# Minibinder edits against the relaxosome protein TraM

Target, TraM from Enterobacteriaceae: MPKIQVYVNNAALDKINDIVEEKRQGGASMQDASISSTASMLIELGIRVYCIQLERGQGGFNQAEFNRTMLEYMVKTNSISNELLKLAVKGNLSQEELTHMKLRIRDHAATELERFYPQVQDDEA

Starting binder, 75 residues: DGHYRRMSPGQQRLYREAERLAELPPTEAVLDAILDLFDRMARSSRSPQQRAAVYIGAGVVKARFLDALEAARAQ

Backbone model:
Amino acid sequence: MPKIQVYVNNAALDKINDIVEEKRQGGASMQDASISSTASMLIELGIRVYCIQLERGQGGFNQAEFNRTMLEYMVKTNSISNELLKLAVKGNLSQEELTHMKLRIRDHAATELERFYPQVQDDEA
Amino acid sequence: DGHYRRMSPGQQRLYREAERLAELPPTEAVLDAILDLFDRMARSSRSPQQRAAVYIGAGVVKARFLDALEAARAQ
């Protein structure tokens, strides 16, 4: 495991010490809650954050923009479904048509969920 | 049920009323009341997480209403 030496200011060192103490009060061993291990974890985290920020500047994935877009279309889809459900209540669809629509929606949702959240214990080796 | 736990106490009360209304005969008046409750829950949201929870709950309750509508049309 490579070793580097760095200068840290007193505020950063104080924060590192606070994190070490918090881990030890949570039951971590002296080895798992050391200044060295905590500093190493924070460097790895900082590298991930830095790389994410560079990706944003290069058009990479932006979690905040994704979340905003998801909420926007949840609002729009909710409004559309409200209006369509009002039409269905007025008697525009037969029982048979409602059954077919319901089953298609259920089956499609189940298929899409299995694609993204498959059942791990059914995996064959 | 995870969506319910992310709602505020006030939103949870409105959500329970919407669930109760979904047990009534599936009329236009009942649907309008359900949708109004979800509008009130949505407007009271203080975070995107609360708002998303409200729309998930709306989907659950609307699916129950659709089941009731299908059953009512079987007569």

The site was a mostly helical stretch of TraM from Leu71 to Lys102. The binder met it mainly with helix 4, supported by helix 3. All structures and outcomes here came from computer prediction, and none was measured in a laboratory.

Each design was made from, and compared with, the best one so far, called the reference. Target residues are marked "TraM", and all others belong to the binder.

## 1. Positions 35 and 70

Methionine went in place of Leu35, and histidine in place of Glu70. Leu35 had touched TraM Asn82 and Lys86, while Glu70 had touched TraM Leu98, hydrogen-bonded to TraM Thr99 and formed a salt bridge with TraM Lys102. Against the reference, the pair was predicted to leave a far poorer binder. No reliable pose emerged. Losing the acidic side chain may have mattered, but the edits could not be judged separately.

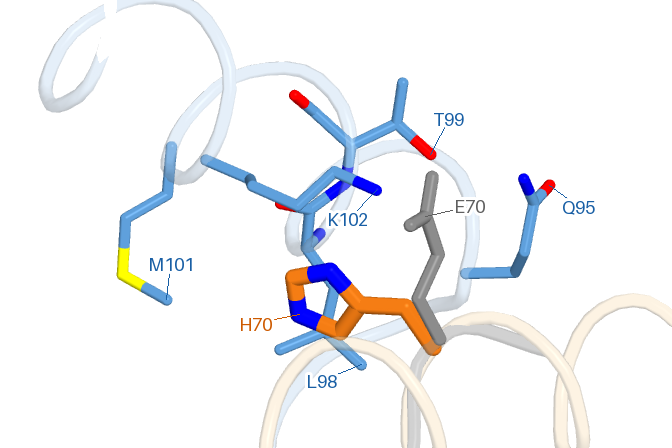
Histidine (orange) in place of Glu70 (gray), overlaid on the reference pose, with TraM Leu98, Thr99 and Lys102 among the target residues (blue). These views use one predicted model apiece and draw its polar contacts as dashes; the text counts only contacts that most of the models share.

## 2. Position 55

Lysine went in place of Tyr55, which had lain against TraM Leu71, Met74, Val75 and Asn78. The predicted direction for binding was downward. The binder's placement became uncertain, probably because a charged, flexible side chain suited this largely hydrophobic patch poorly.

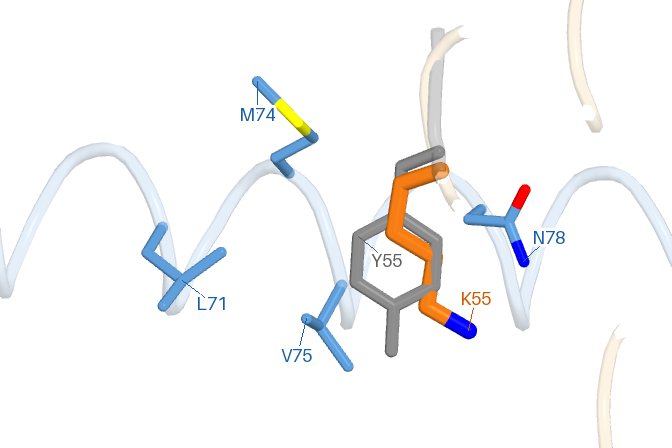
Lysine in place of Tyr55, with TraM Leu71, Met74, Val75 and Asn78.

## 3. Position 69

Alanine went in place of Leu69, which had nestled among TraM Ala88, Val89 and Leu98. In this binder, the edit reduced predicted binding. The model found no dependable pose. A methyl group was presumably too small to fill the nonpolar space.

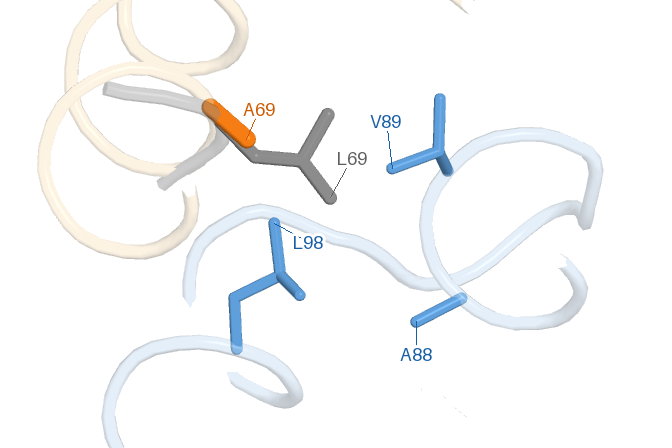
Alanine in place of Leu69, with TraM Ala88, Val89 and Leu98.

## 4. Position 66

Phenylalanine went in place of Leu66, which had touched only TraM Met101. When introduced, it improved predicted binding, and the design became the reference.

The ring reached TraM Leu85, Leu98 and Lys102 as well as Met101. Lys62 gained a hydrogen bond to the backbone of TraM Asn78, while Asp67 lost its salt bridge with TraM Lys102. Fuller coverage of the hydrophobic surface likely outweighed that loss.

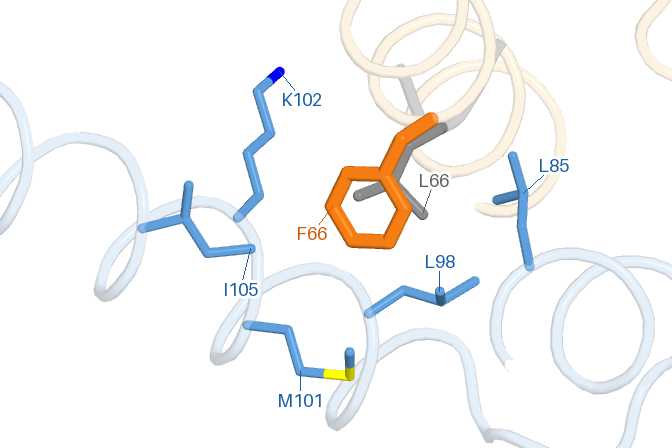
Phenylalanine in place of Leu66, with TraM Leu85, Leu98, Met101 and Lys102.

## 5. Position 70

Leucine went in place of Glu70, which had contacted TraM Leu98, Thr99 and Lys102. The computed verdict was detrimental. Leucine kept those neighbours but could form neither the hydrogen bond to TraM Thr99 nor the salt bridge to TraM Lys102. Asp67 regained its own bridge to that lysine, apparently without making up the difference.

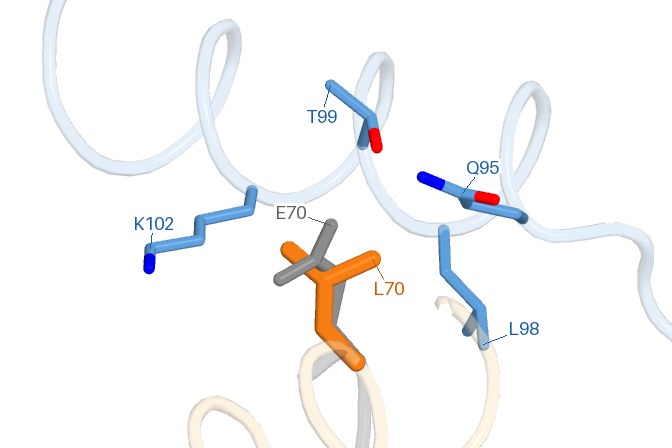
Leucine in place of Glu70, with TraM Gln95, Leu98, Thr99 and Lys102.

## 6. Position 65

Valine went in place of Phe65, which had rested on TraM Leu85 and Val89. Against the reference, predicted binding was about unchanged, and the edit was not kept.

Valine touched only TraM Leu85. Glu28 left TraM Val89, Phe66 left TraM Leu85, and Arg73 lost its hydrogen bond to the backbone of TraM Ala88. Despite these losses, the ring seemed dispensable.

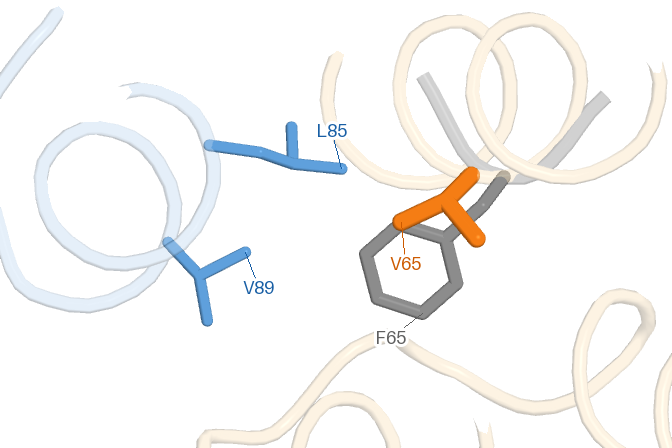
Valine in place of Phe65, with TraM Leu85 and Val89.

## 7. Position 62

Threonine went in place of Lys62, which had hydrogen-bonded to TraM Asn78, Ser81 and Asn82 and lain along TraM Leu85. Predicted binding moved downward. Only the contact with TraM Leu85 survived, and Leu31 and Tyr55 also lost some packing. Threonine was probably too short to reach the polar cluster.

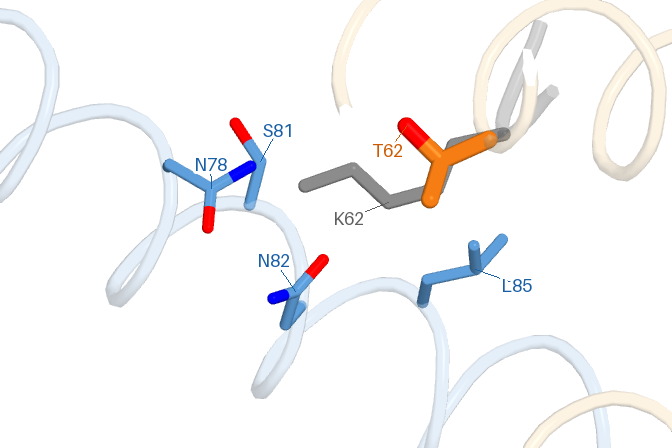
Threonine in place of Lys62, with TraM Asn78, Ser81, Asn82 and Leu85.

## 8. Positions 12 and 59

Arginine went in place of Gln12 in helix 2, and alanine in place of Gly59 in helix 4. Neither original residue had made lasting contact with TraM. In this binder, the pair did little to predicted binding and was not kept. The new residues also stayed clear of the target, which likely explained the result.

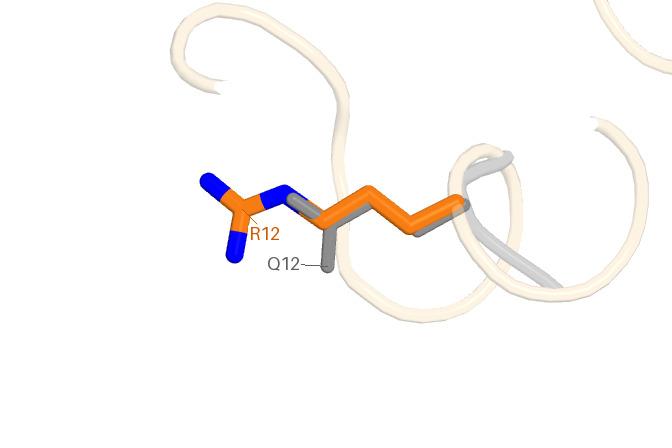
Arginine in place of Gln12, with no TraM residue near enough to draw.

## 9. Position 26

Methionine went in place of Pro26, a loop residue that had only grazed TraM Val89. Once introduced, it severely impaired predicted binding. No trustworthy pose remained. So faint a contact could not explain this, but proline's rigid backbone may have held the loop leading into helix 3 in shape.

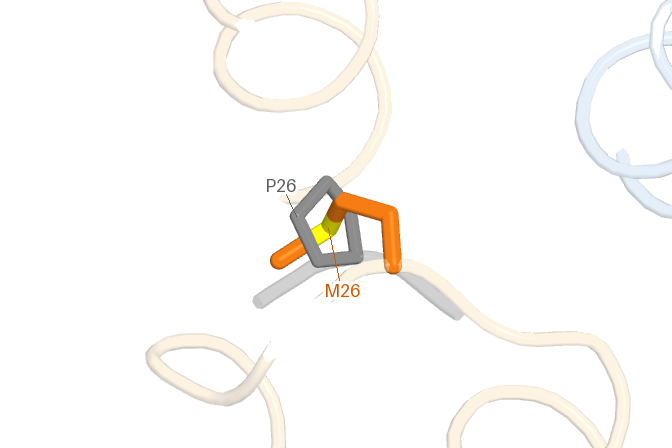
Methionine in place of Pro26, with no TraM residue near enough to draw.

## 10. Position 55

Isoleucine went in place of Tyr55, which had covered TraM Leu71, Met74, Val75 and Asn78. The computed verdict was beneficial, and this design became the reference. Isoleucine kept those contacts except for TraM Leu71. A compact, branched hydrophobic side chain may have fitted more snugly than the ring.

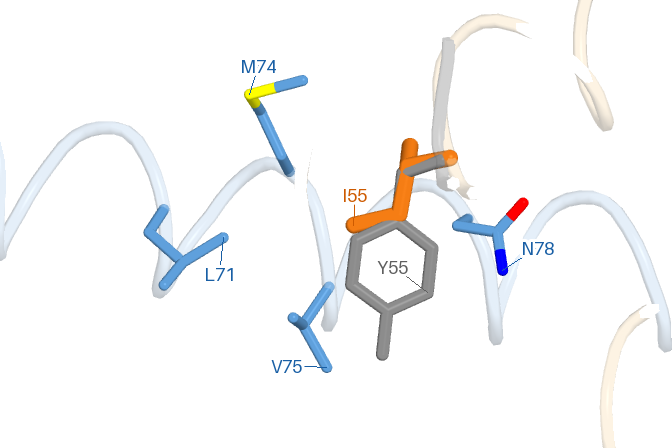
Isoleucine in place of Tyr55, with TraM Leu71, Met74, Val75 and Asn78.

## 11. Position 26

Serine went in place of Pro26, which had just brushed TraM Val89. Against the reference, it was predicted to leave a much poorer binder. The pose was again unresolved. A small polar residue had fared like a long nonpolar one, suggesting that the loop depended on proline itself.

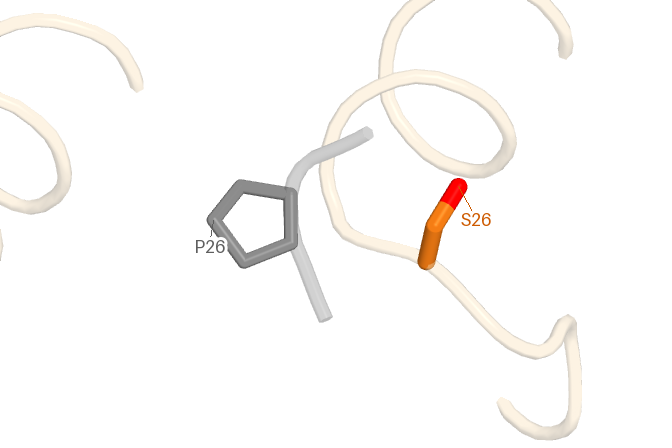
Serine in place of Pro26, overlaid on the reference pose, with no TraM residue near enough to draw.

## 12. Positions 31 and 70

Tyrosine went in place of Leu31, which had touched TraM Leu85, Lys86 and Val89. Isoleucine went in place of Glu70, the partner of TraM Leu98, Thr99 and Lys102. The predicted direction for binding was upward, and both edits entered the reference.

Tyr31 lay against TraM Leu85 and Lys86 and hydrogen-bonded to the backbone of TraM Asn82. Ile70 touched TraM Gln95, Leu98 and Lys102, and its backbone hydrogen-bonded to that glutamine. Glu28 and Asp32 gained salt bridges with TraM Lys86, while Leu35, Phe65 and Phe66 shed some packing. The new polar bonds may have offset those of Glu70, but neither edit could be credited alone.

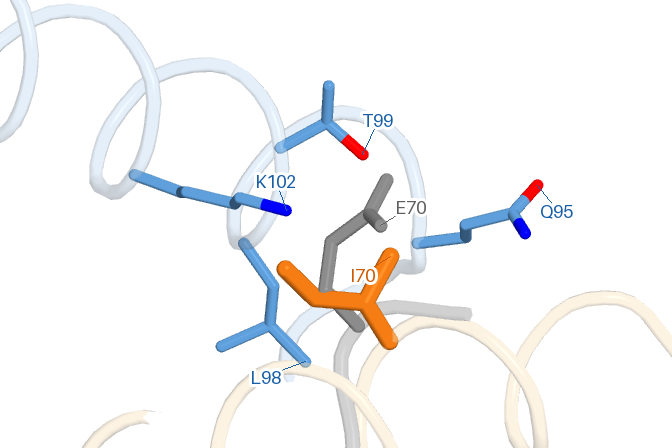
Isoleucine in place of Glu70, with TraM Gln95, Leu98, Thr99 and Lys102.

## 13. Position 55

Valine went in place of Ile55, which had sat against TraM Met74, Val75 and Asn78. In this binder, it left predicted binding about the same, so isoleucine stayed. Valine held the same partners, while Arg51 reached TraM Val75 and Ile56 reached TraM Met74. Both side chains branch at the beta carbon, which may be the shape this patch favored.

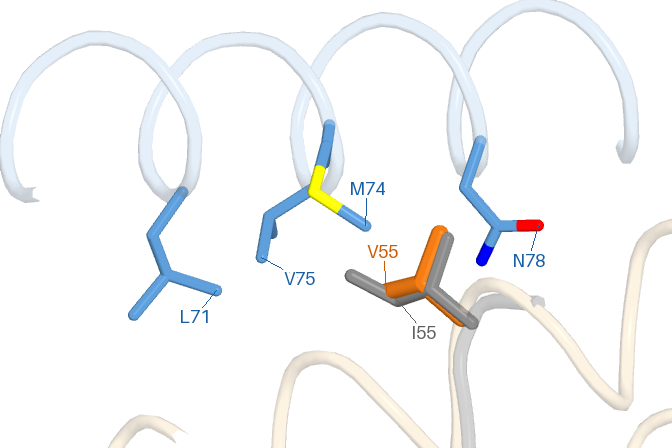
Valine in place of Ile55, with TraM Leu71, Met74, Val75 and Asn78.

## 14. Position 62

Glutamine went in place of Lys62, the hydrogen-bond partner of TraM Asn78, Ser81 and Asn82. Its introduction impaired predicted binding.

Glutamine still bonded to TraM Ser81 and Asn82 and touched TraM Leu85, but no longer bonded to TraM Asn78. Glu28 also lost its salt bridge with TraM Lys86. As with threonine, lysine's reach and charged tip were probably missed.

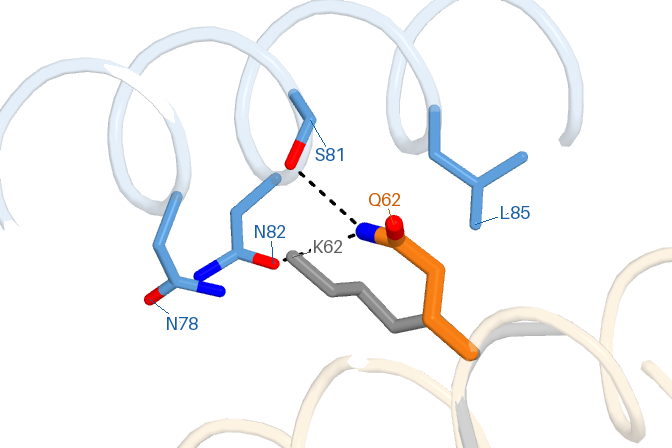
Glutamine in place of Lys62, with TraM Asn78, Ser81, Asn82 and Leu85.

## 15. Positions 31 and 70

Leucine went in place of Tyr31, which had bonded to the backbone of TraM Asn82. Alanine went in place of Ile70, which had contacted TraM Gln95, Leu98 and Lys102. The computed verdict was detrimental.

Leu31 touched TraM Leu85, Lys86 and Val89 without that hydrogen bond, and Ala70 reached only TraM Leu98. Some earlier packing returned, but the salt bridges from Glu28 and Asp32 to TraM Lys86 vanished. Those bridges had come and gone with Tyr31, though either edit could have caused the decline.

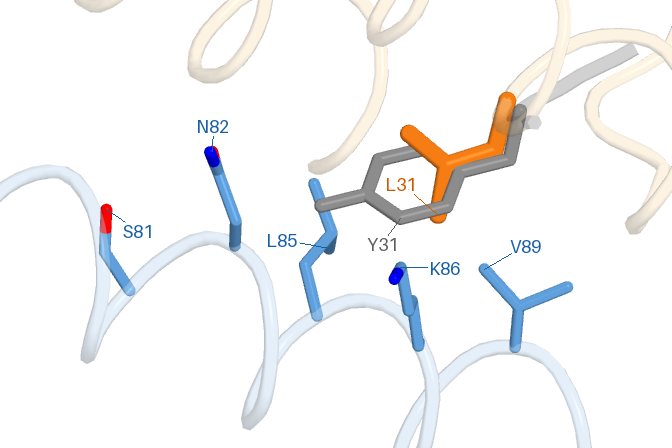
Leucine in place of Tyr31, with TraM Asn82, Leu85, Lys86 and Val89.

## 16. Positions 65 and 69

Isoleucine went in place of Phe65, which by then touched only TraM Val89. Glutamine went in place of Leu69, the neighbour of TraM Ala88, Val89 and Leu98. Against the reference, the pair was predicted to leave a far poorer binder.

Ile65 merely skimmed TraM Leu85, and Gln69 kept only TraM Val89. Glu28 lost its salt bridge, and Arg73 its hydrogen bond to the backbone of TraM Val89. A polar amide in a hydrophobic spot was a plausible cause, consistent with design 3, though it was not tested alone.

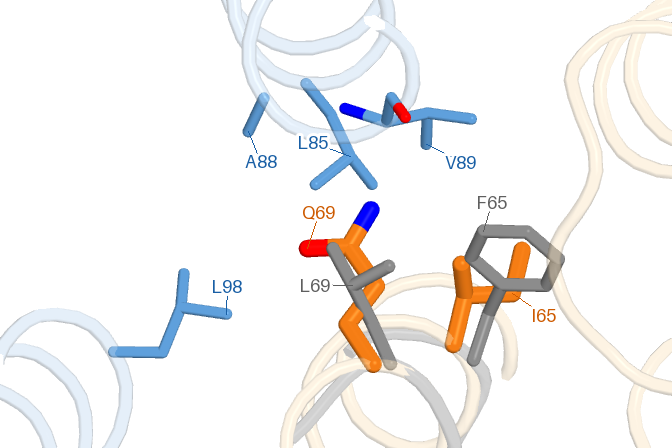
Isoleucine in place of Phe65 and glutamine in place of Leu69, with TraM Leu85, Ala88, Val89 and Leu98.

## 17. Position 55

Methionine went in place of Ile55, which had contacted TraM Met74, Val75 and Asn78. Predicted binding moved sharply downward. Methionine touched the same residues, and Ala52 lost TraM Met74, too small a change to explain the drop. Like lysine, methionine is unbranched and flexible, so shape may have mattered as much as hydrophobicity.

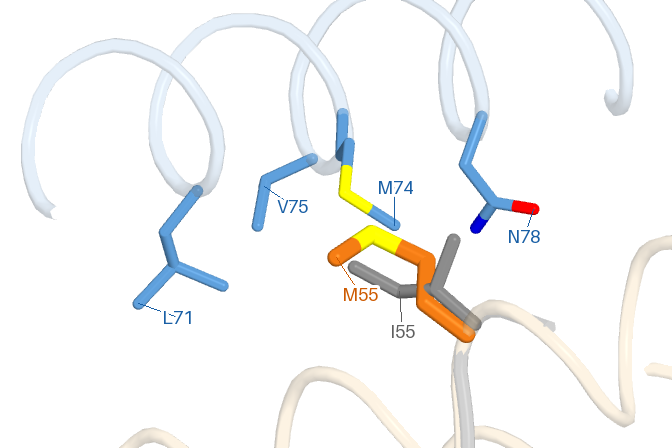
Methionine in place of Ile55, with TraM Leu71, Met74, Val75 and Asn78.

## 18. Positions 67 and 70

Proline went in place of Asp67, which had formed a salt bridge with TraM Lys102. Threonine went in place of Ile70, which had touched TraM Gln95, Leu98 and Lys102. In this binder, the pair greatly reduced predicted binding. The model could not settle on a pose. Proline lacks a backbone amide hydrogen and may have disrupted helix 4, although threonine's share was unknown.

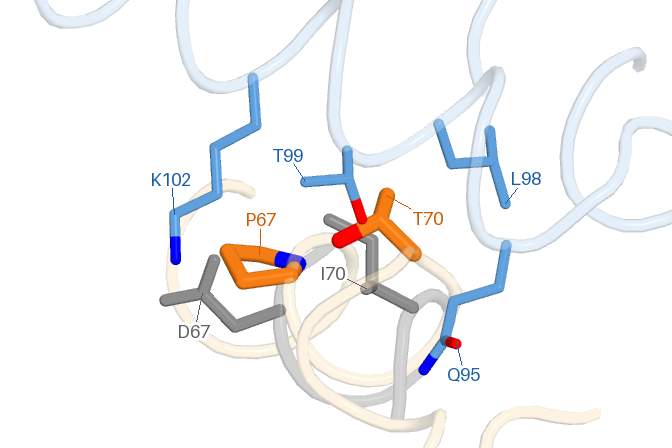
Proline in place of Asp67 and threonine in place of Ile70, overlaid on the reference pose, with TraM Gln95, Leu98, Thr99 and Lys102.

## 19. Position 65

Valine went in place of Phe65, which in this reference rested on TraM Val89. When introduced here, it improved predicted binding, and the design became the reference.

Valine touched TraM Leu85 instead, and Asp67 lost its packing against TraM Lys102 while keeping the salt bridge. The contacts gave no clear reason for the gain. The same edit had been neutral in design 6, so its value apparently depended on the intervening edits at positions 31, 55 and 70.

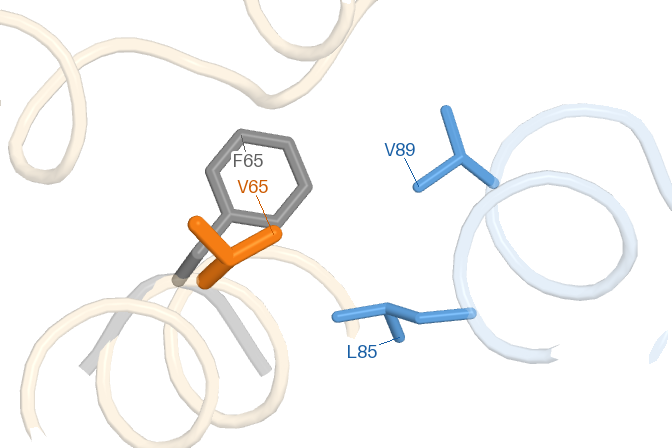
Valine in place of Phe65, with TraM Leu85 and Val89.

## The best design

Design 19 was the best overall: DGHYRRMSPGQQRLYREAERLAELPPTEAVYDAILDLFDRMARSSRSPQQRAAVIIGAGVVKARVFDALIAARAQ

It carried tyrosine in place of Leu31, isoleucine in place of Tyr55, valine in place of Phe65, phenylalanine in place of Leu66 and isoleucine in place of Glu70. Its predicted binding was far better than that of the starting binder, and its interface was modelled with confidence.

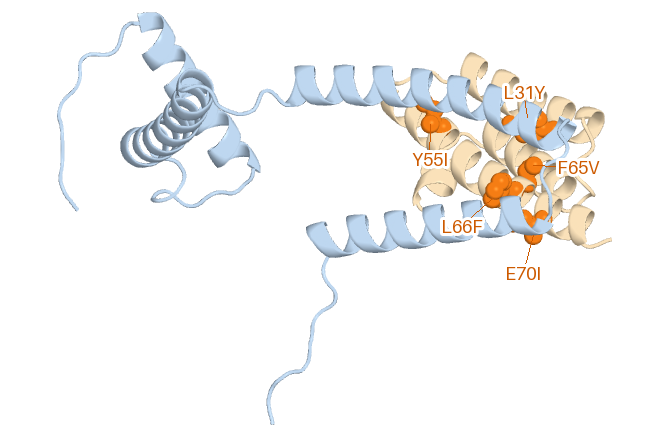
The final complex, with TraM in pale blue, the binder in pale orange and the side chains that differ from the start as orange spheres.

## What TraM wanted from a binder

The predictions favored hydrophobic contacts on either side of a polar centre along helix 4. At one end, position 55 did best with isoleucine or valine against TraM Met74 and Val75. In the centre, Lys62 reached TraM Asn78, Ser81 and Asn82. Beyond it, the predictions favored valine at 65, an aromatic ring at 66 over TraM Leu98 and Met101, and leucine at 69 among TraM Ala88, Val89 and Leu98. Arg73, which was never edited, bonded to the TraM backbone in and around the neighbouring loop.

Tyr31 and Ile70 were favored as a pair, accompanied by salt bridges from Glu28 and Asp32 to TraM Lys86.

The predictions argued against replacing Pro26, shortening Lys62, putting lysine or methionine at 55, shrinking Leu69, or swapping Glu70 for leucine alone. A polar residue at 69 and proline within helix 4 also looked best avoided, though each was seen only alongside another edit.